Client: My target is a bacterial DinB family protein. Where would a minibinder sit on it?

Consultant: The starting design lies mainly against a long loop and the target's C-terminal end. All structures and binding changes here are computed, not measured, with each variant judged by a structure prediction model's score for its interface.

Client: The target sequence is: MNESILREQLVSQLEGGQAYLPVREIFEGFPVECAGVRIDSIRHTPWELLEHLRIAQWDILQFTIDPAHVTPPWPDEHWPKKSAPESVDAWQASVDAFLSELEDVKKLARSLEPPLFEKIPHGSGQTYLREILLVADHNSHHLGQLLMLRRALEA

The 90-residue starting binder is: SIYDDFMQQLKDLLAQVKAGKIPARTNRAALIKILRQIHRAKSKLSKAEIARLAKQIVEVDDAVRAQEKAERIANGEKDRDDNERDADDF

In silico complex, binder last:
């Protein structure tokens, strides 16, 4: 079975750079002074999207690897309480945490264990593959929103 | 200075929003225009100046959000939390 090829494709999907910018590049030079502003009909600020990305990725990863993980109450605890970062440093700390945990998801995708097609023992039928795909899917969705906001500011 | 000019523009916009004579959509567009100008001039601003502008931007945005909410209520719409999520936006 070609799990090694599938694992390589999962890592590539998580990294970005195929259909959109590499994930790291979306954050480089981000207009942080605008991180707390809602633009036009988009209901989320850049801060809200970043924190949601961080929380959701963390939640999916922890559900996958830790039988004791308790998913925070949805939806409110999957989003930040404030629309803006406390500081420039808070923005950067959230970016660093999101990117660091993205590396952990890529590490899981590369690992020979657990097998991708097996069900997570403490889940309700989810496979390891499904959870990794969910991270990639969810990240691409909200990173797309974030990039659109960035481009609107840079116009 | 370019910093002083941006800070004054943000303070003037805040006063305009609080006066309540200009529709929220116009104030929102004005805020976005200032944000784009700050971004284009970012290399001419210190880290400390950017941080001070960011705080002022949040204050203006909060005022515009309050105006947007008041306009929705005045138009007979239900009071909706600005942070309310669409059911399909996970």
């Amino acid at each position: 079975m070609n799990e090694s090829i599938l694992r390589e494709q999962l890592v590539s999907q998580l990294e970005g750079g195929q259909a959109y910018l590499p994930v790291r590049e979306i954050f480089e030079g981000f207009p942080v002074e605008c991180a707390g502003v809602r633009i036009d009909s988009i209901r989320h600020t850049p801060w809200e999207l970043l924190e949601h990305l961080r929380i959701a990725q963390w939640d999916i990863l922890q559900f996958t690897i830790d039988p004791a993980h308790v998913t925070p109450p949805w939806p409110d605890e999957h989003w930040p309480k404030k629309s803006a970062p406390e500081s420039v440093d808070a923005w950067q700390a959230s970016v660093d945490a999101f990117l660091s945990e993205l590396e952990d998801v890529k590490k899981l995708a590369r690992s020979l264990e657990p097998p991708l097609f097996e069900k997570i023992p403490h889940g309700s039928g989810q496979t390891y593959l499904r959870e990794i795909l969910l991270v990639a899917d969810h990240n691409s969705h909200h990173l797309g929103q974030l990039l659109m906001l960035r481009r609107a500011l840079e116009a | 200075s370019i910093y002083d000019d941006f800070m004054q523009q943000l303070k003037d916009l805040l006063a305009q929003v609080k006066a309540g004579k200009i529709p929220a959509r116009t104030n929102r567009a004005a805020l976005i225009k200032i944000l784009r100008q700050i971004h284009r001039a970012k290399s001419k601003l210190s880290k400390a100046e950017i941080a001070r502008l960011a705080k002022q931007i949040v204050e203006v945005d909060d005022a515009v959000r309050a105006q947007e909410k008041a306009e929705r209520i005045a138009n007979g719409e239900k009071d909706r939390d600005d942070n309310e999520r669409d059911a399909d936006d996970f």

The first trial is I57M+D61N, in binder helix 3. I57 rests against target E33, and D61 against target V37.

Consultant: Predicted affinity increases greatly, making this the best design so far. M57 only grazes target E33 and V37, while N61 hydrogen-bonds to the backbone of target G36 and R38. An amide can donate hydrogen bonds where a carboxylate cannot, which may help, though neither substitution is tested alone.

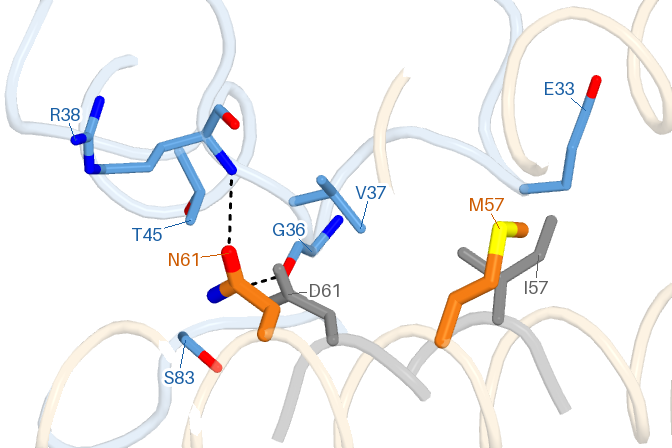
D61N and I57M near target E33, G36, V37 and R38, with old side chains gray, new ones orange and target residues blue. These views use one predicted model apiece and draw its polar contacts as dashes; a bond that most other predictions lack is treated as absent in the text.

Client: With those kept, what about R65H+N83L? R65 bonds to target R43's backbone and forms a salt bridge with target E48; N83 lies against target W79.

Consultant: It is far inferior by the score. H65 merely leans on target R38, and L83 has no stable partner. Histidine probably lacks the reach and charge for arginine's links.

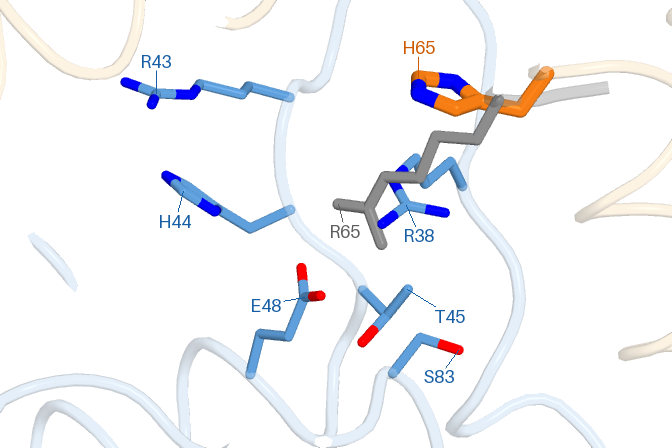
R65H with target R38, R43 and E48.

Client: And R28V+R36I, in helix 2? These arginines hydrogen-bond to the backbone of target R38 and A152, respectively.

Consultant: Predicted affinity decreases sharply, and the model cannot place the binder reliably. Neither new side chain can hydrogen-bond, a plausible but unconfirmed cause.

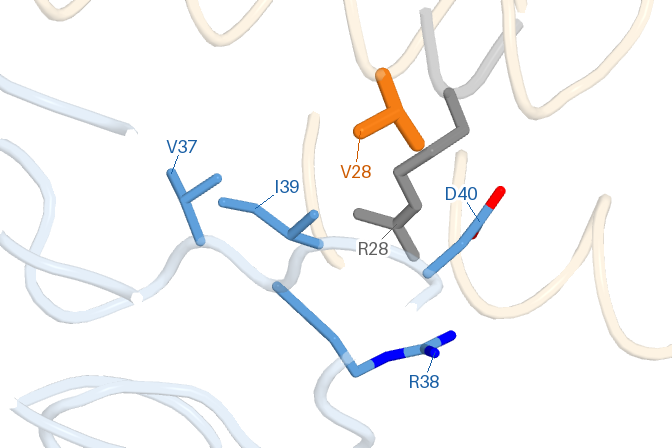
R28V beside target V37, R38, I39 and D40.

Client: How does M57L+N61Q fare? M57 skims target E33 and V37; N61 holds the backbone of target G36 and R38.

Consultant: By the score, it is inferior. L57 touches as lightly as methionine, while Q61 keeps contact with target V37 but loses both backbone bonds. The extra carbon likely misplaces the amide.

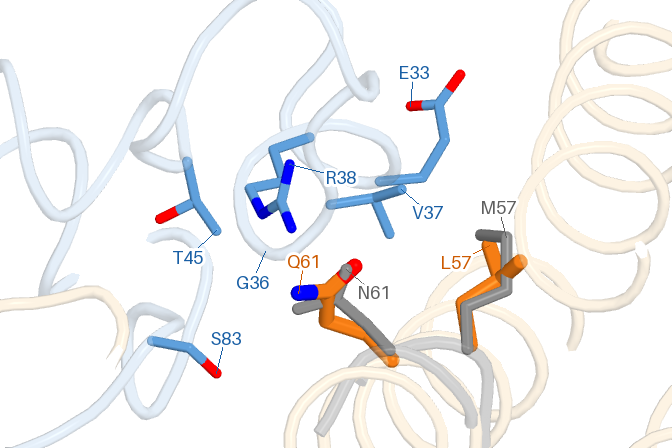
N61Q and M57L near target E33, G36, V37 and R38.

Client: What about L31F+R72M? L31 sits against target V37, and R72 has no lasting contact.

Consultant: There is a large decrease in predicted affinity. F31 still meets target V37 and M72 remains unengaged, so the contacts leave this unexplained.

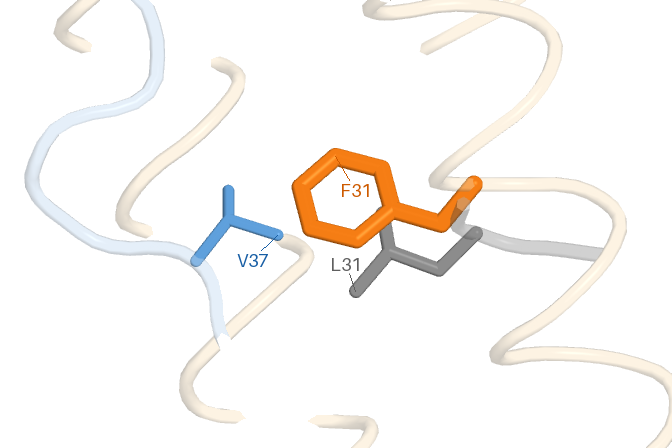
L31F beside target V37.

Client: Take R40M+D62Y. R40 brushes target A155, and D62 hydrogen-bonds to target S83.

Consultant: The pair is much inferior by the score, with no dependable binding arrangement. Tyrosine may be too bulky for aspartate's role, but methionine could also contribute.

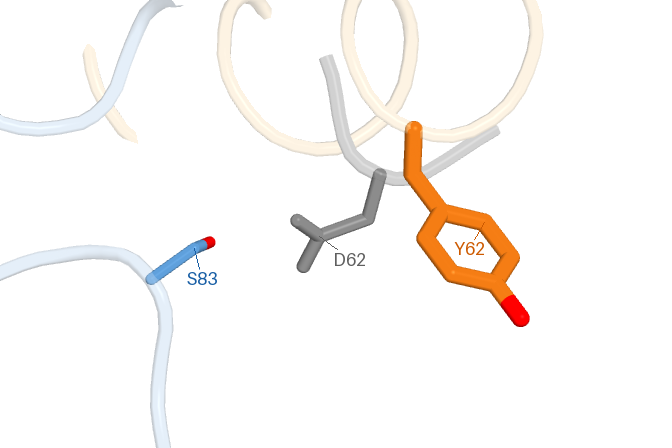
D62Y beside target S83.

Client: And V58F+D86N? V58 nestles against target G36 and A84; D86 hardly reaches target W74.

Consultant: Predicted affinity decreases steeply. F58 contacts target A84, P85 and S87, and N86 bonds to target H44 and meets W79. However, binder H39 loses its hydrogen bond to target E33, so the larger ring may shift the binder.

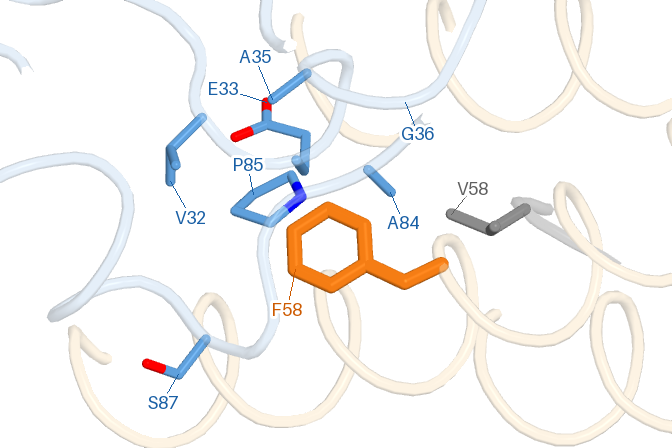
V58F among target G36, A84, P85 and S87.

Client: What happens with L35A+R40K? L35 lies against target C34, V37 and L153; R40 just reaches target A155.

Consultant: This is far superior by the score and becomes the best design so far. A35 only skims target C34 and L153, and K40 hydrogen-bonds to target A155's backbone. Binder M57 now packs against target E33 and V37, and binder R36 against target L153. Less bulk may let the helices settle closer, though the substitutions' shares cannot be separated.

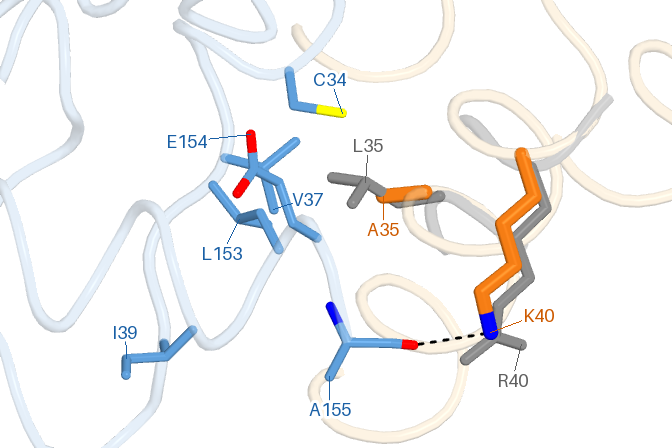
L35A and R40K near target C34, V37, L153 and A155.

Client: Building on that, R65E+R85N? R65 links to target R43 and E48; R85 lies along target R43 with a backbone hydrogen bond, despite their like charges.

Consultant: Predicted affinity decreases. E65 forms a salt bridge with target R38 instead, N85 disengages, and binder D62 loses target S83. The new bridge apparently cannot make up for these losses.

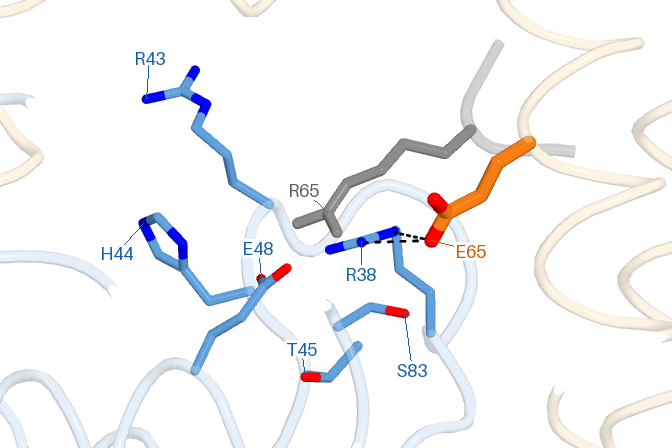
R65E with target R38, R43 and E48.

Client: How about I38M+E68M? I38 grazes target E33. E68 forms a salt bridge with target R38, but is near the like-charged target D40.

Consultant: The score rates it far inferior. M38 packs against target E33, while M68 only brushes target D40. The bridge disappears, as do the bonds from binder R28 and N61 to target R38's backbone, suggesting that glutamate helps anchor this loop.

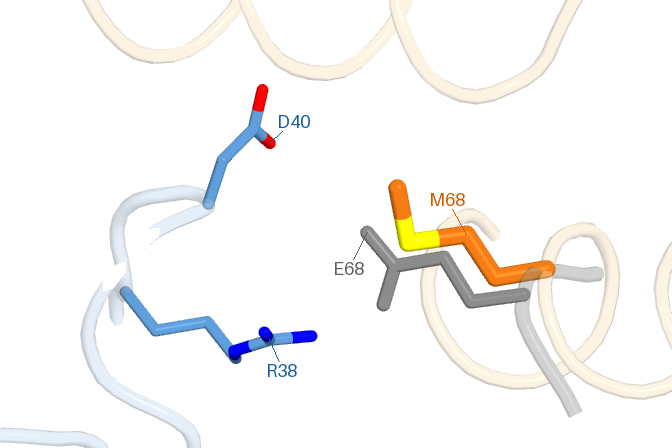
E68M beside target R38 and D40.

Client: And I38Q+D82G? I38 has that faint contact with target E33, and D82 rests on target R43 and H44.

Consultant: Predicted affinity decreases substantially. Neither new residue keeps a stable contact, and the binder's pairings with target R43 rearrange. Glycine may loosen helix 4 as well as removing a side chain.

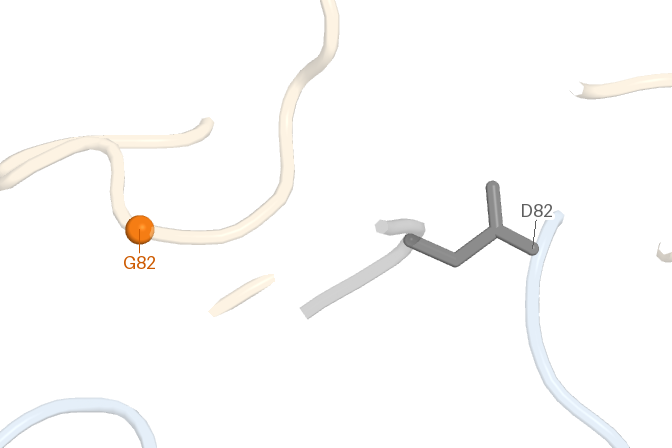
D82G, with the old binder overlaid on the new pose and no target residue near enough to draw.

Client: What of A35P+M57I? A35 lightly touches target C34 and L153; M57 lies across target E33 and V37.

Consultant: It is greatly inferior by the score, and its placement is uncertain. Proline probably distorts helix 2, and branched isoleucine may fit less well than flexible methionine.

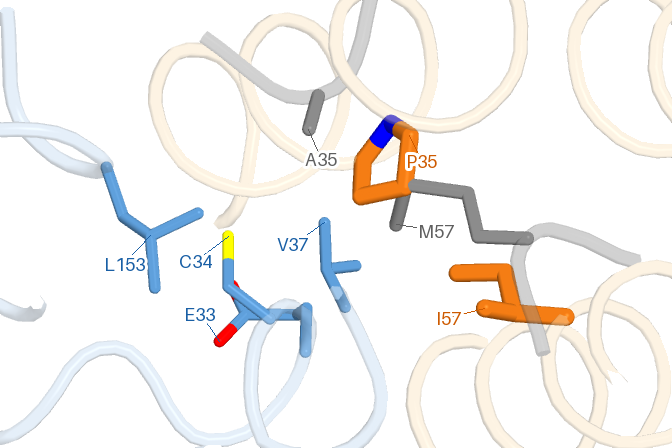
M57I and A35P near target E33, C34, V37 and L153.

Client: Consider R28Y+A35Y. R28 lies along target R38 and bonds to its backbone; A35 skims target C34 and L153.

Consultant: Predicted affinity decreases heavily. Y28 bonds to target R38, and Y35 bonds to target E33 while contacting C34 and L153. Yet binder H39 loses target P31 and its bond to E33, so the rings may displace better contacts.

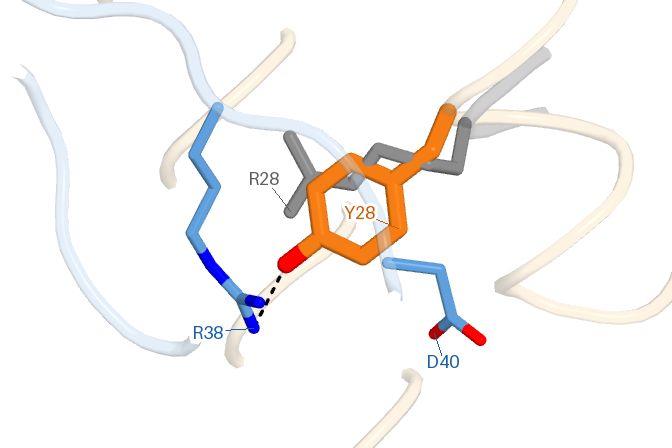
R28Y beside target R38 and D40.

Client: And R28T+D86E? R28 has the same hold on target R38; D86 rests against target H44 and W79.

Consultant: Predicted affinity is essentially unchanged, so the best design so far stays. T28 moves onto target I39 and D40. E86 keeps aspartate's contacts, adding a salt bridge to target R43 and a hydrogen bond to target Q145. These gains may offset the bonds that binder R28 and N61 no longer make to target R38.

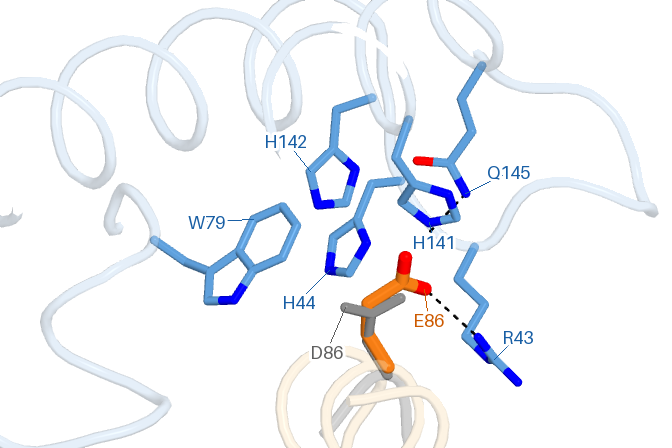
D86E with target R43, H44, W79 and Q145.

Client: What about H39F+A54Y? H39 contacts target P31 and E154 and hydrogen-bonds to E33; A54 sits against that same glutamate.

Consultant: By the score it is much inferior, with no convincing docked position. Phenylalanine cannot make histidine's bond, and tyrosine may crowd target E33.

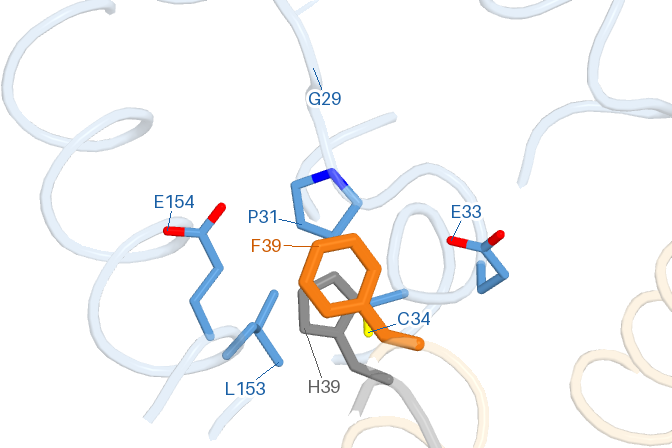
H39F near target P31, E33 and E154.

Client: And M57V+R85V? M57 covers target E33 and V37, and R85 runs along target R43.

Consultant: A large decrease in predicted affinity follows, and the model settles on no trustworthy complex. Valine may be too short at either position, and it suits helices poorly.

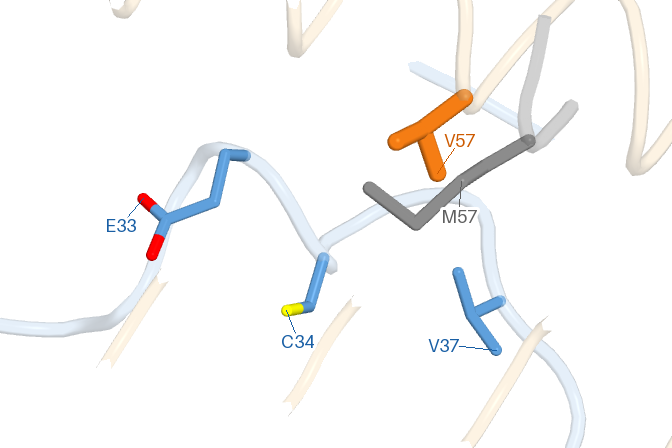
M57V near target E33, C34 and V37.

Client: Which design is best overall?

Consultant: The one carrying L35A+R40K+I57M+D61N. It is far superior to the start by the score, and its interface is confidently predicted. Its sequence is: SIYDDFMQQLKDLLAQVKAGKIPARTNRAALIKIARQIHKAKSKLSKAEIARLAKQMVEVNDAVRAQEKAERIANGEKDRDDNERDADDF

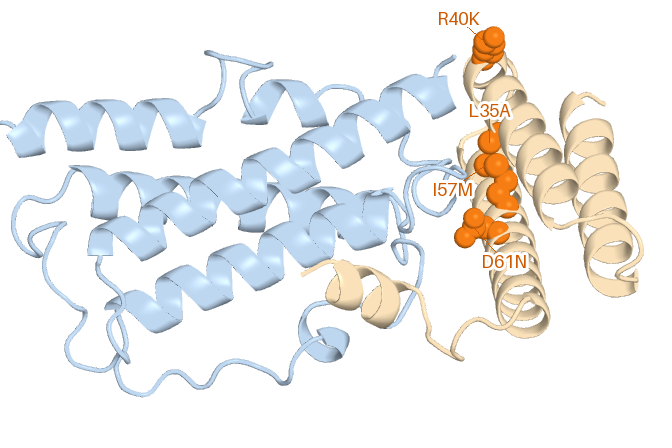
The final complex, with the target pale blue, the binder pale orange and side chains that differ from the start as orange spheres.

Client: So what does this target want from a binder?

Consultant: With every substitution tested in a pair, these conclusions are inferences. The predictions favor a close fit around target E33, C34 and V37, with small residues at binder positions 35 and 54, flexible methionine at 57, and histidine at 39 bonding to target E33. Exposed target backbone suits hydrogen-bond donors: binder N61 for target G36 and R38, and binder R36 and K40 for target A152 and A155.

They also favor keeping binder R65 opposite target E48, binder E68 opposite target R38, binder D62 by target S83, and binder D82 and R85 along target R43. Binder positions 28 and 86 show some latitude, accepting threonine and glutamate together.

The predictions argue against added aromatic bulk, proline or glycine within these helices, and exchanging hydrogen-bonding side chains for purely hydrophobic ones.